Scientist: How does a minibinder grip a site where exposed greasy side chains sit among acids, amides and open backbone? That is the problem on this PASTA domain-containing protein from Mycobacteriaceae.

The target sequence is MTKRVAGTVGAATLLIAGTIGLAAPAAAASSWEMPDVEGMILQEAWDEIVSTTDGAVVPDTAAADGTPYEQINLTNWVVCEQSPSEGDEFSAEEPPELEVARLNGC

The starting binder is SEEFEGLSREEIKEALERAIELFPEEIEELDEEEGEEEVERRLALFEEDPEYAVNFHEELKDVVEGGGDEQALRQIPRRTLRIIKRLLEKLRQ

In silico complex, binder last:
């Protein structure tokens, strides 16, 4: 459990600690909502995902054309497709996947 | 040009060493056993696919030569750091 506040018993300390409104999705659920990063420079998309998750998750990246080239200088690449779609959920166990190409290659 | 096919072992090694120096905290936080099979596959590509090796080296040079304080704030993919460490170990033997 990436977030262990209160556990999952919804009821356990509910009696007292009360404000459960926090079964909060951001920390306890270990899932986040995917931002729209298609078309961004990869460095910016990377930073957006890291910011969204407070550093808990970084995306996986791969060349959209299937070549095994490593993305090291993230400013040389642009996001062609993202998974999951904007608004869908991801987690540390299923991180975002970004298909990228050289600048202007989408 | 023949330069991308004739990458010098010493030039690659120097770039790898520079990269390790730029990301000391990230290196220390690395779980070296995570993704080991994928890293081994990438190491094999470095030897089997000259275009992979050239691309890797050119991208790495951009980062290590691109500069100073701003590099310390950038994140580098953890898989890339694992590959860098393993390649350097291999080249030093």
């Amino acid at each position: 459990m990436t977030k262990r506040v209160a556990g999952t018993v919804g009821a356990a300390t509910l009696l007292i600690a009360g404000t459960i409104g926090l079964a909060a999705p951001a920390a306890a659920a270990s899932s986040w909502e995917m931002p729209d990063v298609e078309g961004m420079i990869l460095q910016e998309a990377w930073d957006e995902i890291v910011s969204t998750t407070d550093g808990a998750v970084v995306p996986d990246t791969a060349a959209a054309d299937g070549t095994p080239y490593e993305q090291i200088n993230l400013t040389n690449w642009v996001v062609c497709e993202q998974s999951p779609s904007e608004g869908d959920e991801f987690s540390a166990e299923e991180p975002p996947e970004l298909e990228v190409a050289r600048l202007n290659g989408c | 040009s023949e330069e991308f096919e004739g990458l010098s072992r010493e030039e690659i090694k120097e770039a790898l060493e520079r990269a390790i120096e730029l990301f000391p905290e990230e290196i220390e936080e690395l779980d070296e056993e995570e993704g080991e099979e994928e890293v081994e596959r990438r190491l094999a590509l470095f030897e089997e696919d000259p275009e992979y090796a050239v691309n890797f080296h050119e991208e790495l040079k951009d980062v290590v030569e691109g500069g100073g304080d701003e590099q310390a704030l950038r994140q580098i993919p953890r898989r890339t750091l694992r590959i860098i460490k393993r390649l350097l170990e291999k080249l030093r033997q």

Colleague: It has to cover the hydrophobic patches while finding partners for the polar groups it shields from water. All structures and binding outcomes here are computed, with no experiment behind them. Each variant is compared with the parent sequence, the best design so far, and only an improvement replaces it.

Scientist: Take binder Asn55 to Gln with Leu73 to Ser. Asn55, in helix 4, rests on target Tyr69 and hydrogen bonds to target Arg102, while Leu73, in a loop, has no lasting contact. What happens?

Colleague: The pair is predicted to boost binding, and both edits enter the parent sequence. Gln55 keeps Tyr69 and bonds to the backbone of target Glu70. Ser73 lies against target Asn73 and Leu74, bonding to the former through its own backbone. Binder Glu59 loses a salt bridge to Arg102. The new contacts probably outweigh the losses, but neither edit can be credited alone.

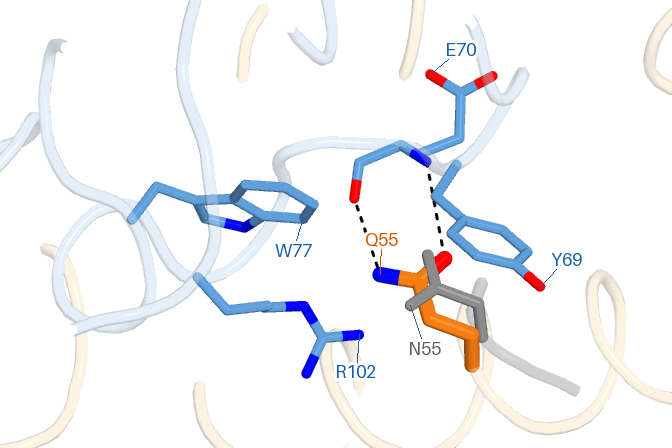
Binder Asn55 (gray) to Gln (orange), with target Tyr69, Glu70, Trp77 and Arg102 in blue. Throughout, dashed lines are the polar contacts of just the one model drawn; a bond that most other predictions lack is treated as absent in the text.

Scientist: Binder Arg42, in helix 3, forms a salt bridge with target Glu70, touches target Pro68 and bonds to its backbone. What about Arg42 to Glu?

Colleague: That variant scores far below the parent sequence. Glu42 puts a negative charge beside Glu70, and binder Tyr52 loses its hold on Pro68 and Glu70. Repulsion probably unsettles this edge of the interface, despite some contacts gained elsewhere.

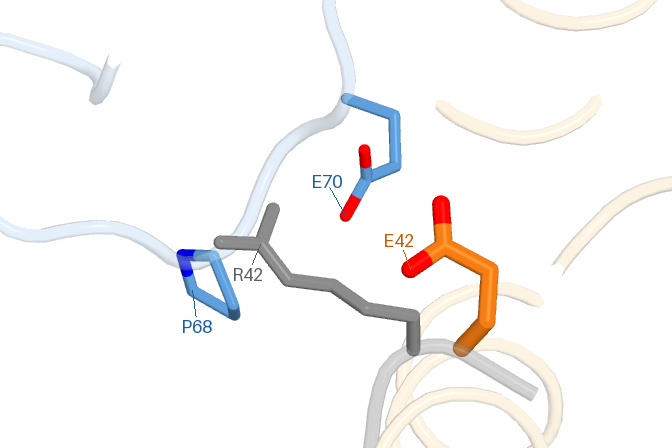
Binder Arg42 to Glu near target Pro68 and Glu70, with the old binder overlaid on the new pose.

Scientist: Binder Glu59, in helix 4, bonds to the backbone of target Ile72 and Asn73 and to target Asn76 and Trp77, while leaning on Ile72 and Trp77. How does Glu59 to Ile fare?

Colleague: It is predicted to diminish binding greatly, and no reliable bound arrangement emerges. Isoleucine's side chain cannot accept hydrogen bonds, so it would presumably leave the target's donors unpartnered.

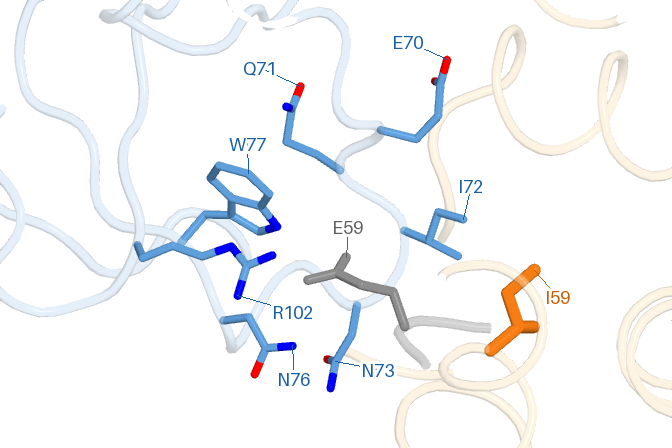
Binder Glu59 to Ile, overlaid on the earlier pose, near target Ile72, Asn73, Asn76 and Trp77.

Scientist: And binder Arg79 to Met, in helix 5? That arginine also forms a salt bridge with target Glu70.

Colleague: The edit is predicted to be harmless but brings no gain, so Arg79 stays. Met79 makes no consistent contact. Binder Arg42 now presses against Glu70, giving up its bond to the target Pro68 backbone, and binder Gln55 and Glu59 engage target Arg102. These shifts may compensate for the missing bridge.

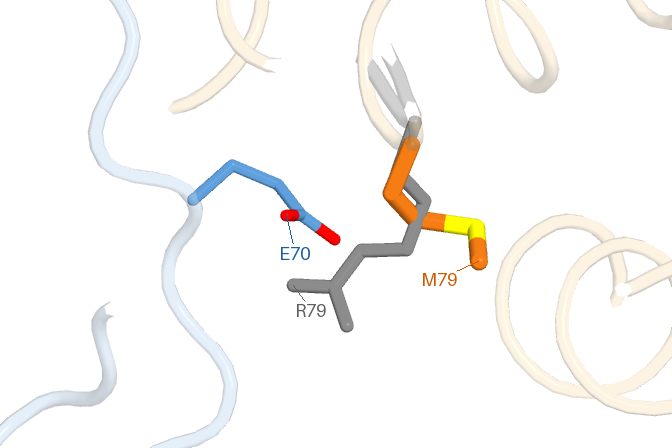
Binder Arg79 to Met beside target Glu70.

Scientist: Suppose the binder takes Gln55 to Asn and Ser73 to Phe. Gln55 touches target Tyr69 and the Glu70 backbone, and Ser73 meets target Asn73 and Leu74.

Colleague: This is a poorer predicted binder. Asn55 keeps Tyr69 but trades the backbone bond for one to target Arg102. Phe73 finds no stable partner, and binder Gln75 loses its bond to target Gln43. Either edit could be responsible.

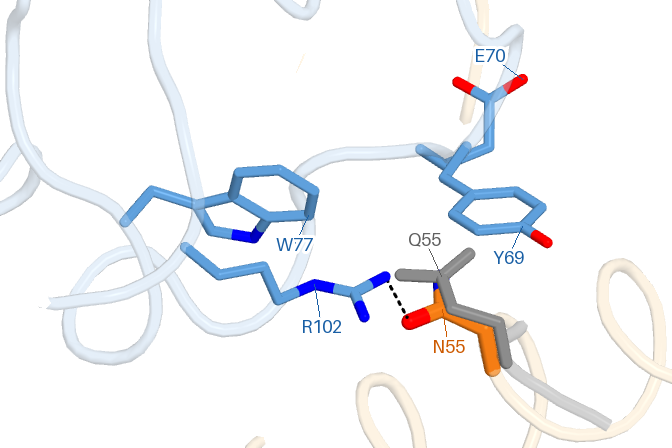
Binder Gln55 to Asn among target Tyr69, Glu70, Trp77 and Arg102.

Scientist: From those same contacts, what about binder Gln55 to Asn with Ser73 to Ile?

Colleague: It also scores below the parent sequence. Asn55 again bonds to target Arg102, Ile73 stays unengaged, and the bond to target Gln43 goes. Leucine, phenylalanine and isoleucine all lack steady contact at binder position 73, suggesting that a small polar residue fits better, though each comes paired with Asn55.

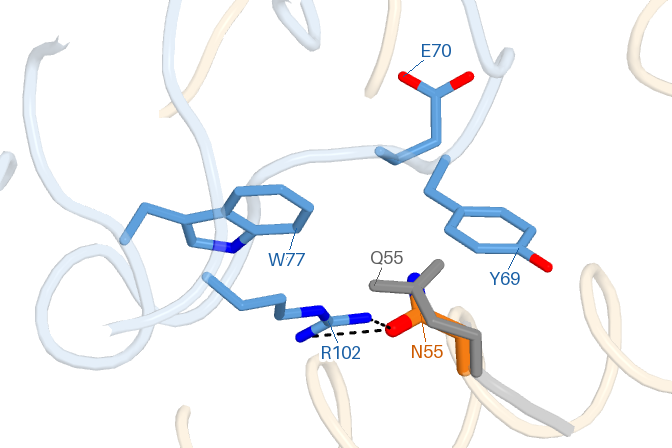
Binder Gln55 to Asn, with target Tyr69, Glu70, Trp77 and Arg102 alongside.

Scientist: What does binder Glu59 to Lys do, where the glutamate bonds to the target backbone, Asn76 and Trp77?

Colleague: It is predicted to be very harmful, leaving the binder without a dependable placement. Lysine is long and polar, but it donates hydrogen bonds where the target appears to need an acceptor. Its positive charge may also be unwelcome near target Arg102.

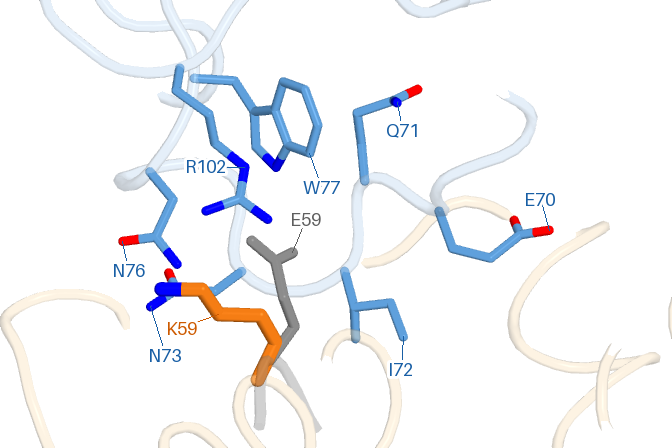
Binder Glu59 to Lys, overlaid on the earlier pose, near target Asn76, Trp77 and Arg102.

Scientist: Consider binder Gln55 to Leu with Val63 to Thr, both in helix 4. Gln55 contacts target Tyr69 and the Glu70 backbone, while Val63 covers target Ile72 and Asn73.

Colleague: Together they make a far poorer predicted binder. Leu55 retains only Tyr69, and Thr63 only Ile72. Binder Asp62 loses its bond to Asn73, binder Gln75 its bond to target Gln43, and binder Ile76 its contact with Ile72. Removing an amide's hydrogen bond and putting a hydroxyl against a greasy side chain could both contribute.

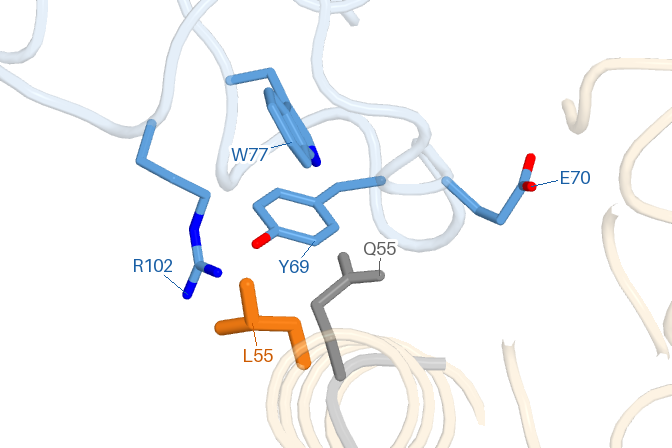
Binder Gln55 to Leu near target Tyr69, Glu70, Trp77 and Arg102.

Scientist: How about binder Gln55 to His with Ala72 to Leu? Gln55 has those same partners, and Ala72, in the loop, just grazes target Asn73 and Thr75.

Colleague: The combination is predicted to diminish binding. His55 keeps the glutamine's contacts and adds target Trp77 and Arg102, while Leu72 makes no persistent contact and binder Gln75 loses its bond to target Gln43. The contacts do not clearly explain the decline or assign it to either edit.

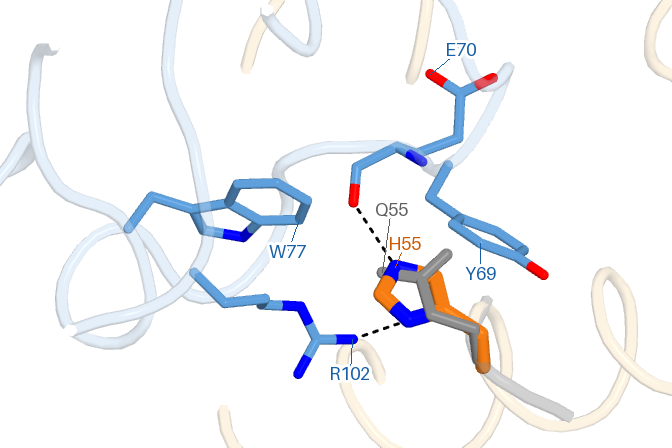
Binder Gln55 to His near target Tyr69, Glu70, Trp77 and Arg102, with the old binder overlaid on the new pose.

Scientist: Binder Leu45, in helix 3, rests on target Pro68, and binder Glu59 has its hydrogen bonds around target Asn76 and Trp77. What of Leu45 to Ala with Glu59 to Phe?

Colleague: The variant scores far below the parent sequence, and its position on the target is uncertain. Losing the glutamate could suffice, judging from the other edits there, but shortening Leu45 may add to the cost.

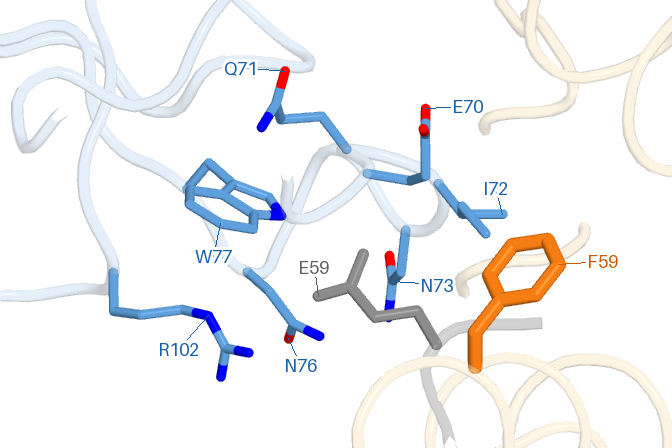
Binder Glu59 to Phe, overlaid on the earlier pose, near target Ile72, Asn73, Asn76 and Trp77.

Scientist: In the binder's loop, Gln75 bonds to target Gln43 and lies against target Trp46. What follows from Gln75 to Trp?

Colleague: It scores about level with the parent sequence and is not kept. Trp75 spreads over target Trp46, Val50 and Leu74 and hydrogen bonds to target Asp47. That broader coverage may only offset losing Gln43.

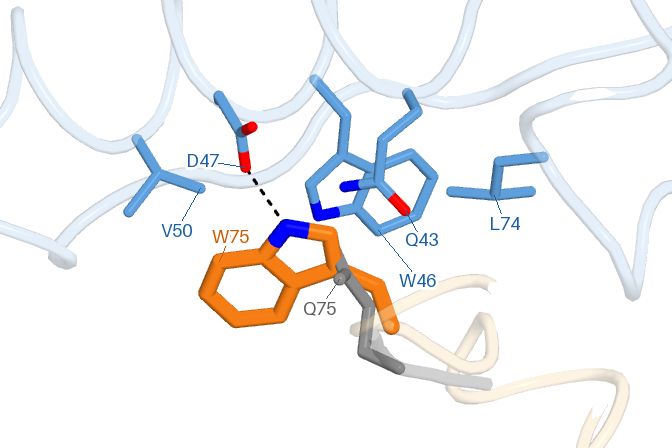
Binder Gln75 to Trp among target Gln43, Trp46, Asp47, Val50 and Leu74.

Scientist: And binder Phe56 to Ala with Gln71 to Leu? Phe56, in helix 4, sits against target Glu70 and Ile72, while the loop's Gln71 only brushes target Thr75.

Colleague: These edits are predicted to be very harmful, with no trustworthy model of the complex. Removing the ring probably leaves a hollow beside Ile72, although the effect of Leu71 cannot be separated out.

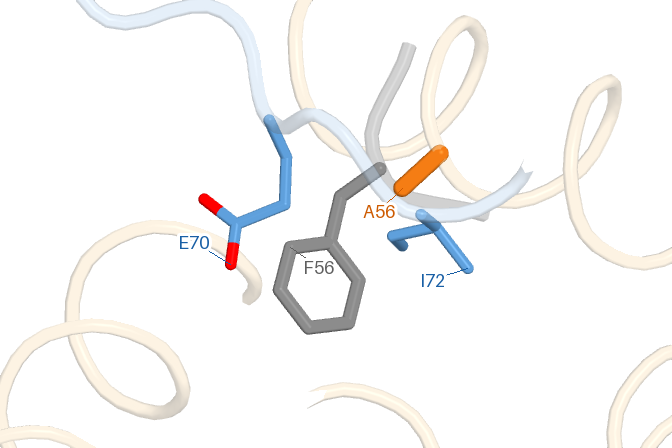
Binder Phe56 to Ala beside target Glu70 and Ile72.

Scientist: Binder Leu60, also in helix 4, makes only glancing contact with target Ile72. How does Leu60 to Tyr compare?

Colleague: It is a much poorer predicted binder. Tyr60 does reach Ile72, and binder Glu59 gains a salt bridge to target Arg102, while binder Gln75 loses its bond to target Gln43. Those contacts hardly explain so large a drop, though the ring might crowd its neighbors.

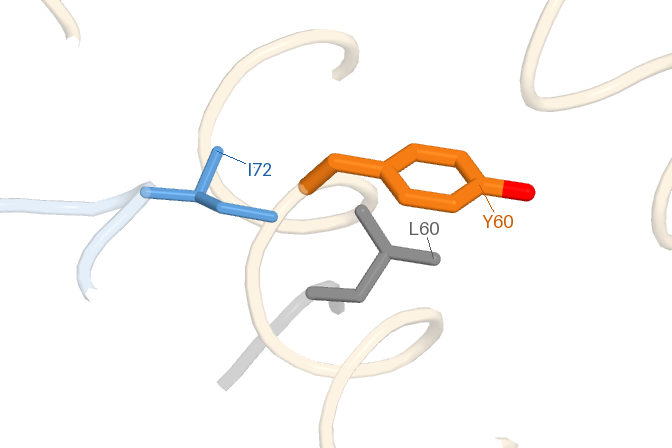
Binder Leu60 to Tyr next to target Ile72.

Scientist: Take binder Glu51 to Asn with Ile76 to Trp. Glu51, in helix 4, hydrogen bonds to target Tyr69, and the loop's Ile76 touches target Ile72.

Colleague: That is predicted to diminish binding sharply. Asn51 touches Tyr69 without the bond, and Trp76 still meets Ile72, but binder Gln75 loses target Gln43 and Trp46. The bulky indole may displace the loop, and the missing Tyr69 bond may matter too.

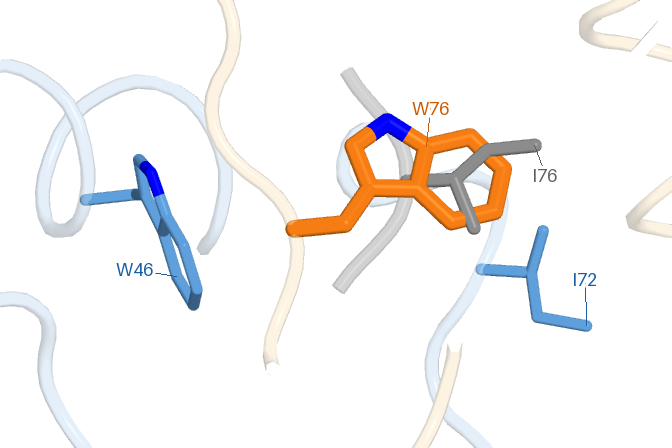
Binder Ile76 to Trp near target Trp46 and Ile72.

Scientist: What about binder Glu59 to Asn, putting an amide where the acid bonds to the target backbone, Asn76 and Trp77?

Colleague: It scores far below the parent sequence. Asn59 touches target Ile72 but makes none of those bonds, and contacts gained elsewhere do not compensate. Polarity alone seems insufficient, so glutamate's reach, its charge or both probably matter.

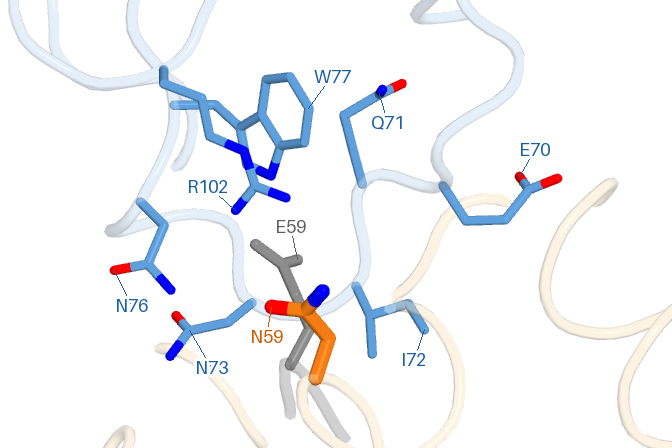
Binder Glu59 to Asn near target Ile72, Asn73, Asn76 and Trp77.

Scientist: And binder Gln75 to Tyr, where the glutamine meets target Gln43 and Trp46?

Colleague: This edit is predicted to be helpful and joins the parent sequence. Tyr75 lies against target Gln43, Trp46, Asp47 and Leu74 and hydrogen bonds to Asp47, although binder Ile76 leaves target Ile72. Tryptophan also offers a ring and a donor, so tyrosine's advantage may be a shape that keeps Gln43 in contact.

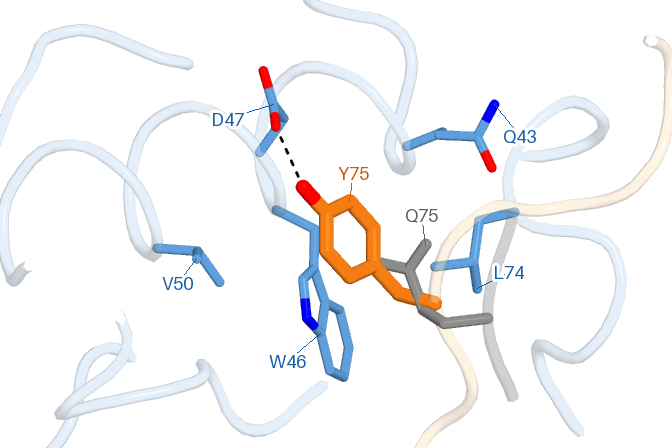
Binder Gln75 to Tyr among target Gln43, Trp46, Asp47, Val50 and Leu74.

Scientist: Which design comes out best overall?

Colleague: The one carrying Asn55 to Gln, Leu73 to Ser and Gln75 to Tyr. It is a far better predicted binder than the start, with a confidently modelled interface.

Its sequence is SEEFEGLSREEIKEALERAIELFPEEIEELDEEEGEEEVERRLALFEEDPEYAVQFHEELKDVVEGGGDEQASRYIPRRTLRIIKRLLEKLRQ

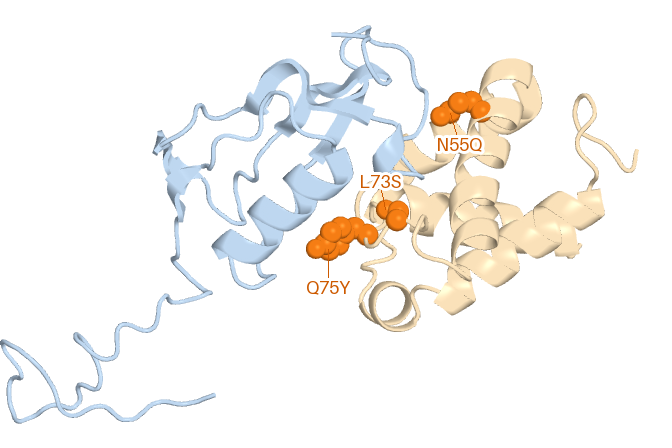
The final complex, with the target pale blue, the binder pale orange and the changed side chains Gln55, Ser73 and Tyr75 as orange spheres.

Scientist: So what does this target want from a binder?

Colleague: The predictions favor a glutamate at binder position 59, accepting hydrogen bonds from target Trp77 and the backbone of target Ile72 and Asn73. Beside it, they favor hydrophobic cover for Ile72 from binder Phe56 and Val63, though that evidence comes from paired edits. Target Glu70 is well matched by binder Arg42 and Tyr52, whereas the salt bridge from binder Arg79 appears dispensable.

They also favor binder Gln55, reaching the target backbone, together with a small polar Ser73, which in the final design bonds to target Gln43. Binder position 75 does best with tyrosine, its ring on target Trp46 and its hydroxyl available to target Asp47.

They disfavor an acid at binder position 42, replacing Glu59, and a bulky aromatic at 60 or possibly 76. Extra contacts alone do not reliably improve predicted binding.